User: The target is a GyrI-like domain-containing protein from an unclassified Oceanotoga, possibly just one domain of it. Its site spans a helix and nearby strands and loops, and the binder is a nanobody.

Target: MNMSPKFVRLESFNVLGFRYFGKNENNEISDLWTKFHLEIKKYKEFINKDKIGLCSKANINGDFEYICGIILNEEEKIDLKNMVSKKVISNDYIVFKHVGKVEKLDKTYEEIKKWFINSKVNFDDDYDFEYYGKGYKNDEDDSVIYIYYPIKNEDVLD

Starting nanobody: QVQLVQSGGGLVQAGGSLRLSCAASVRSLSGVSLGWYRQAPGKQRELVADITSDGSTDYADSGKGRFTISRDNAKNTVYLQMNRLKPEDTAVYYCHAWGRYRNRINAWGQGTQVTVSS

Co-folded model of the target and the binder:
Amino acid sequence: MNMSPKFVRLESFNVLGFRYFGKNENNEISDLWTKFHLEIKKYKEFINKDKIGLCSKANINGDFEYICGIILNEEEKIDLKNMVSKKVISNDYIVFKHVGKVEKLDKTYEEIKKWFINSKVNFDDDYDFEYYGKGYKNDEDDSVIYIYYPIKNEDVLD
Amino acid sequence: QVQLVQSGGGLVQAGGSLRLSCAASVRSLSGVSLGWYRQAPGKQRELVADITSDGSTDYADSGKGRFTISRDNAKNTVYLQMNRLKPEDTAVYYCHAWGRYRNRINAWGQGTQVTVSS
């Protein structure tokens, strides 16, 4: 299996959305997205914004933070009731492409692990995120999700 | 806390066998890949064997043909059977669990010393 990830630098941005903290043992993240989609549809100015699933490193108890939301630039100062806003700092990333249904994400993540092992690139395990852009088609075989891992410059491959 | 608890290991004569076990304190290993790594003093941690959530395996050349990784998802446990052990297999062995979708985990076991005497 041969992946061809890309190196990308992003300026800082904000994520506005719903927060979950826990282990996701009962599909809580899936439920969070459902709740978020129902809420965000109330706001015409936001319905077409790209979506993000921002995931923190699990703590010692195995609990992690997950935020599903929309991406705002630094100038967009928006406060919606019952939503949180989290800043993601400027950073360098390695970006992987997932093609297919969301239920196949586990296989893509296993391939990403193999890529890291073989390349010896070290990522920063502090967070990662899924980016749902224009190519995302819900549950279709040609749907596209991009997966971002922050990295250190010395780990960049030619 | 998510814990990977290792057992097995110890001192064995060259040519002998050991079976390492690693049990995860999780509800399910669905979507989780598991692996064994080792680290000798003064060396980098290296992959020994990996097994995906659907059971596909991959082995480092150093143990290929001698080592077998397996998983028992009902017991949330991964195993490493090591046969025909050599002194150069002496290291601390670590299990690792990786999942990013159904189960979010990136955890290491505590380490198990394997010492192979000549």

What does the site offer?

Expert: The target helix mixes charged D106, E110 and K113 with aromatic Y109 and F116. Nearby lie target F123 and an acidic patch of D125, D128 and E130. Numbering is sequential along each chain, not by an antibody scheme. All structures and binding effects here come from computation rather than measurement.

User: Round 1 pairs S53→Y in CDR2 with Y101→S in CDR3. The serine hydrogen-bonds to target E110, and the tyrosine rests against target V102, L105, D106 and Y109. What happens?

Expert: Predicted binding is improved, so this becomes the template, the design that further mutations build on. Y53 lies against target D106 and E110, while S101 hydrogen-bonds to target D106 and, through its backbone, N24. A ring may suit CDR2 better, but neither mutation can be credited alone.

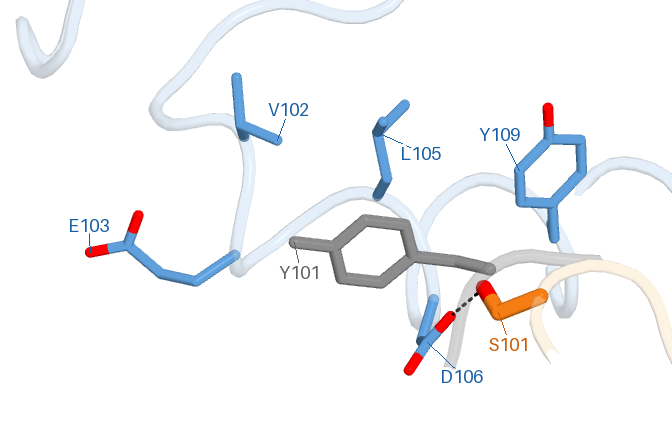
Y101→S near target L105, D106 and Y109, with the old side chain gray, the new one orange and target residues blue. Throughout, dashed lines are the polar contacts of just the one model drawn; the description keeps to bonds found in a majority of the models.

User: Round 2 makes R100→Q and S101→G in CDR3. R100 touches target Y109 and forms salt bridges with D125 and D128; S101 has the bonds just described.

Expert: Predicted affinity decreases sharply, and no reliable pose emerges. Losing a positive charge beside the acidic patch could be responsible, as could a loop loosened by glycine.

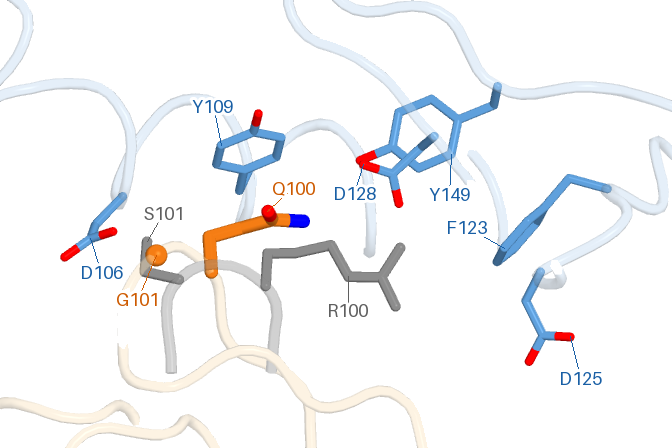
R100→Q and S101→G near target D106, Y109, D125 and D128.

User: What about V26→P in round 3? This CDR1 valine has no stable target contact.

Expert: The design is far less likely to bind, by the model, and cannot be placed with confidence. Contacts don't explain this, though proline's restricted backbone may distort CDR1.

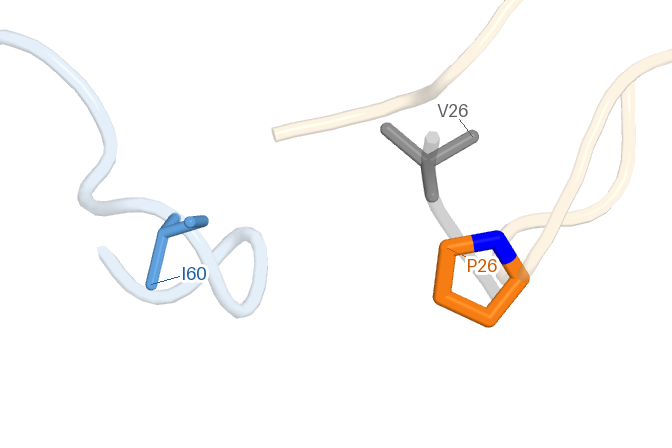
V26→P with target I60.

User: Round 4 combines W98→Y and N106→V in CDR3. W98 hydrogen-bonds to the target's Y109 backbone and sits against its K113 and F123. Binder N106 only grazes target F123 and D125.

Expert: Predicted binding is greatly reduced, with no dependable pose. Tyrosine may not reproduce tryptophan's broad surface and bond geometry, but the valine could also contribute.

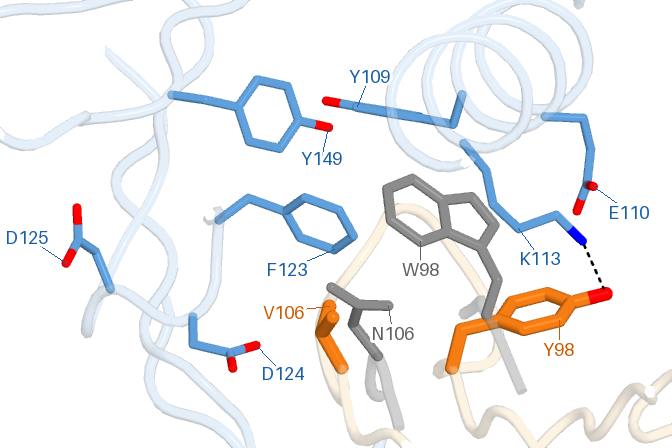
W98→Y and N106→V near target Y109, K113, F123 and D125.

User: Round 5 tries R100→Y and N103→E. R100 still bridges to the acidic patch, while N103, also in CDR3, brushes target K23 and E25.

Expert: There is a large decrease in predicted affinity, and the pose is uncertain. Removing a positive charge while adding a negative one probably suits this acidic surface poorly.

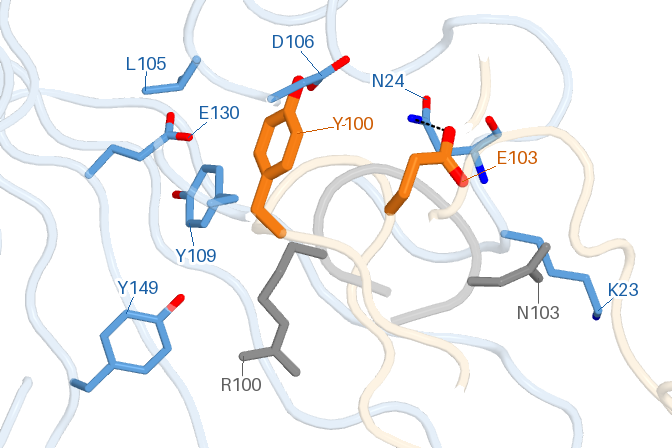
R100→Y and N103→E near target K23, N24, Y109 and E130.

User: Round 6 is V26→M, at the CDR1 valine with no stable contact. How does it fare?

Expert: Predicted affinity increases, and M26 joins the template. It makes no lasting contact either, although binder N103 gains a hydrogen bond to target E25. The benefit may be indirect, perhaps through loop shape.

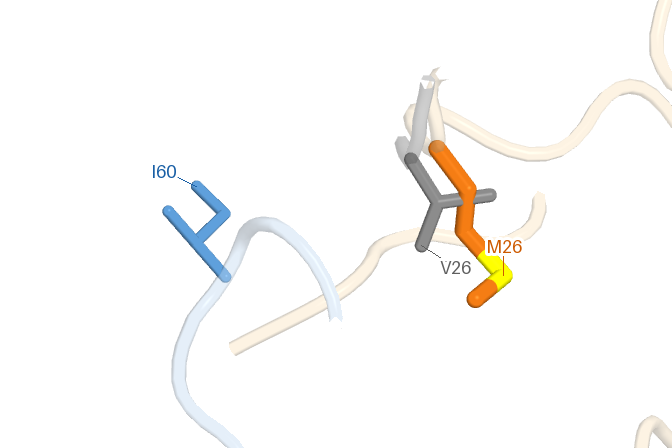
V26→M with target I60.

User: In round 7, S33→D replaces a CDR1 serine that hydrogen-bonds to target E110.

Expert: By the model, this design is much less likely to bind. D33 forms a salt bridge with target K113, but the pose shifts, and binder R100 now pairs with target E110. Another acid near target E110 and binder D50 may cost more than the bridge earns.

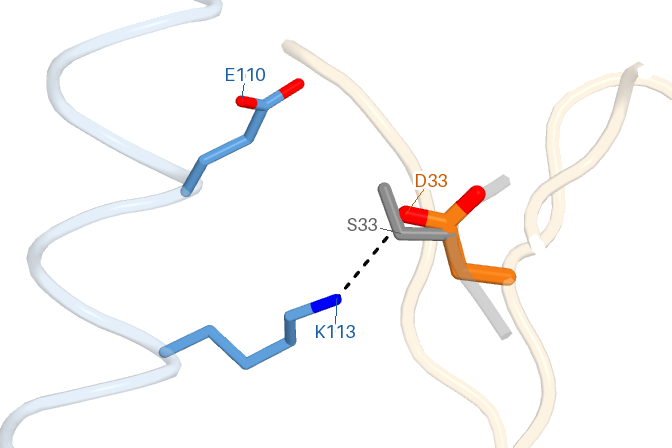
S33→D near target E110 and K113.

User: Round 8 makes N103→G, replacing the asparagine bonded to target E25. What follows?

Expert: Predicted binding is improved, and G103 enters the template. It lightly touches target C55, S56, A58 and F64, while framework residues Q3 and S25 gain contacts with target I60. Binder R100 loses its bridge to target D125. Glycine's small size and flexibility may let CDR3 settle against the strands.

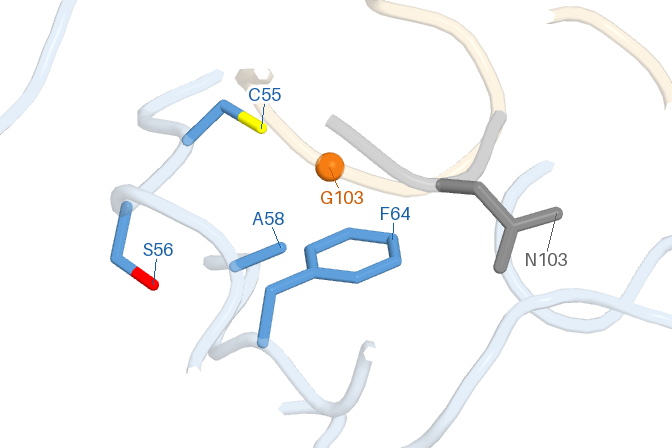
N103→G near target C55, S56, A58 and F64, with the old binder overlaid on the new pose.

User: Round 9 tests R100→V. The arginine now touches target C55, hydrogen-bonds to Y109 and forms salt bridges with D128 and E130.

Expert: Predicted affinity decreases. V100 contacts only target D106, probably because a short, uncharged side chain cannot reach or complement the acidic patch.

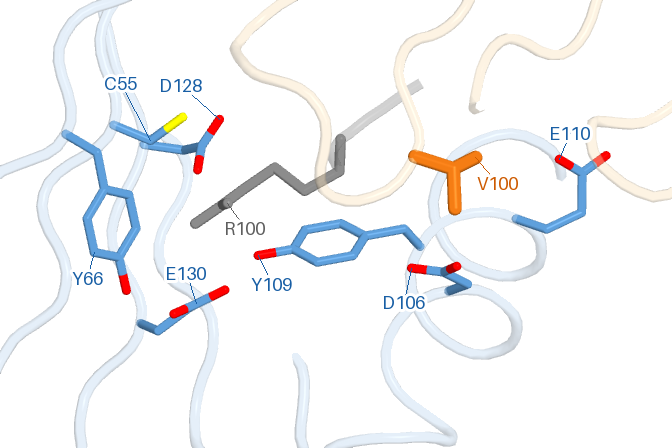
R100→V near target C55, D106, Y109, D128 and E130.

User: And Y53→H in round 10? The tyrosine lies against target D106 and hydrogen-bonds to the target's K107 backbone.

Expert: Predicted binding is essentially unchanged, so the template keeps Y53. Histidine still rests on target D106 and hydrogen-bonds there instead, apparently an even trade between polar rings.

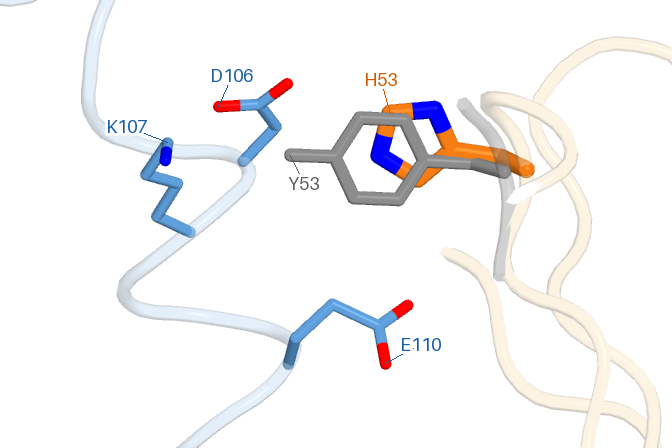
Y53→H near target D106, K107 and E110.

User: Round 11 joins S33→N with G103→L. S33 bonds to target E110, and G103 skims target C55, S56, A58 and F64.

Expert: The model makes this pair far less likely to bind. N33 keeps the bond and L103 meets target G62 and F64, but the pose shifts, and binder Q3 and S25 lose target I60. Leucine's bulk may displace the loop, though N33 could share the blame.

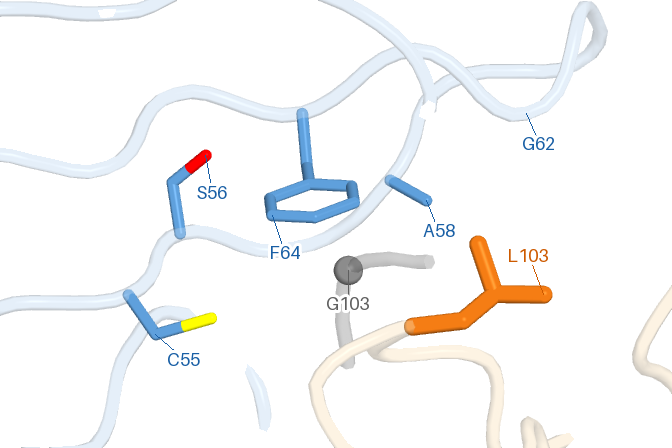
G103→L near target C55, A58, G62 and F64.

User: Round 12 is R100→K, at the arginine bonded to target Y109, D128 and E130.

Expert: Predicted binding is reduced. Lysine still touches target C55 and Y109 and bridges to D128, but loses the Y109 hydrogen bond and E130 bridge. Its single amine seemingly cannot serve as many partners as arginine's broad guanidinium group.

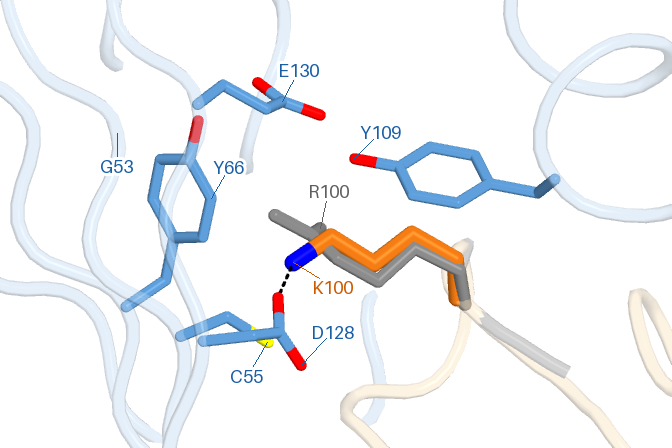
R100→K near target C55, Y109, D128 and E130.

User: Round 13 makes W98→L. The tryptophan bonds to the target's Y109 backbone and nestles among its I112, K113, F116 and F123.

Expert: Predicted affinity decreases steeply, leaving no trustworthy pose. Leucine is hydrophobic but lacks the large ring and its NH donor. With round 4, this suggests a specific fit for tryptophan.

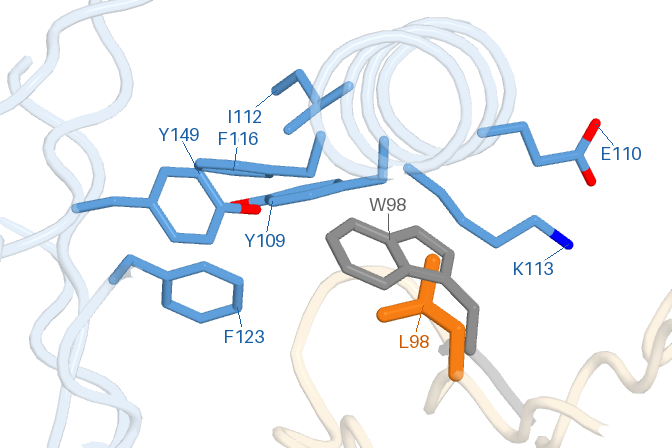
W98→L near target Y109, I112, K113, F116 and F123.

User: Round 14 combines R102→Y and R104→P in CDR3. R102 touches target N24 and E25. R104 forms salt bridges with target D125 and D128, and its backbone pairs with that of target S56 and A58.

Expert: Predicted binding is strongly reduced. Y102 keeps the same neighbours, while P104 touches target C55, S56, K57 and F64 without the arginine's bonds. Proline, lacking both charge and a backbone NH, is the likelier cause, though it is not tested alone.

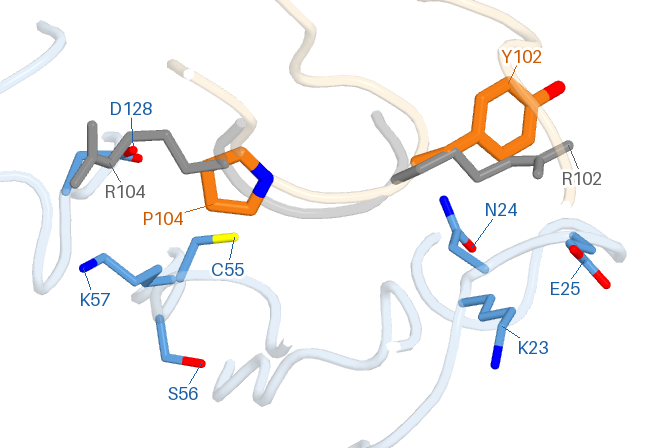
R102→Y and R104→P near target N24, E25, S56 and D128.

User: Round 15 pairs R100→W with S101→N. R100 bonds to target Y109, D128 and E130, and the S101 backbone to target N24.

Expert: Predicted affinity stays about level, and the template stands. W100 lies against target D106 and Y109, and N101 adds a hydrogen bond to target N24. Together, these may offset the lost salt bridges.

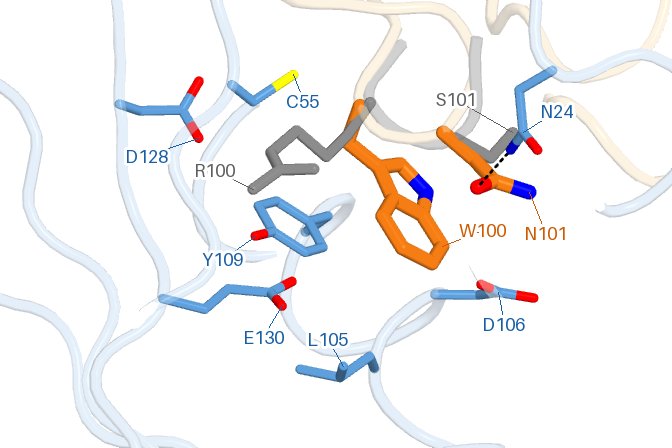
R100→W and S101→N near target N24, D106, Y109, D128 and E130.

User: Which design comes out best?

Expert: The template carrying V26→M, S53→Y, Y101→S and N103→G. By the model, it is far more likely to bind than the start, and its interface is confidently predicted.

Final nanobody: QVQLVQSGGGLVQAGGSLRLSCAASMRSLSGVSLGWYRQAPGKQRELVADITYDGSTDYADSGKGRFTISRDNAKNTVYLQMNRLKPEDTAVYYCHAWGRSRGRINAWGQGTQVTVSS

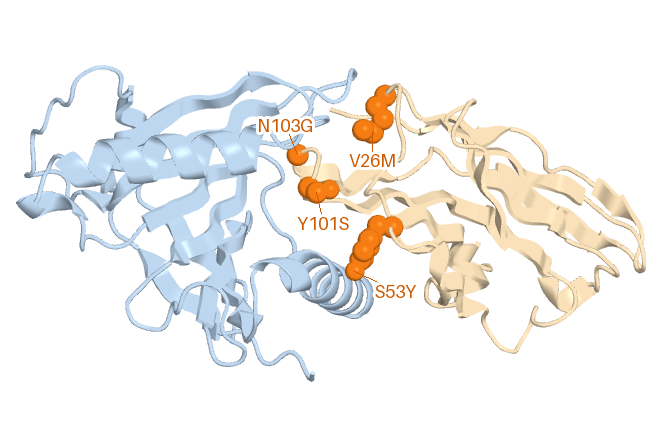
The final complex, with the target pale blue, the binder pale orange and mutated side chains as orange spheres.

User: What does this target want from a binder?

Expert: The predictions favor an interface carried by CDR3: tryptophan at 98 against the helix, and arginines at 100 and 104 facing the acidic patch, with 104 also pairing through its backbone. At 100, lysine and valine fall short, while tryptophan keeps pace when accompanied by N101.

They also favor glycine at binder position 103, methionine at 26, serine at 33 beside target E110, and tyrosine or histidine at 53 against target D106, alongside serine at binder position 101. They argue against proline at 26, an acid at 33 and a smaller side chain at 98. Proline at 104 and leucine or glutamate at 103 also look unfavorable, though that evidence comes only from paired mutations.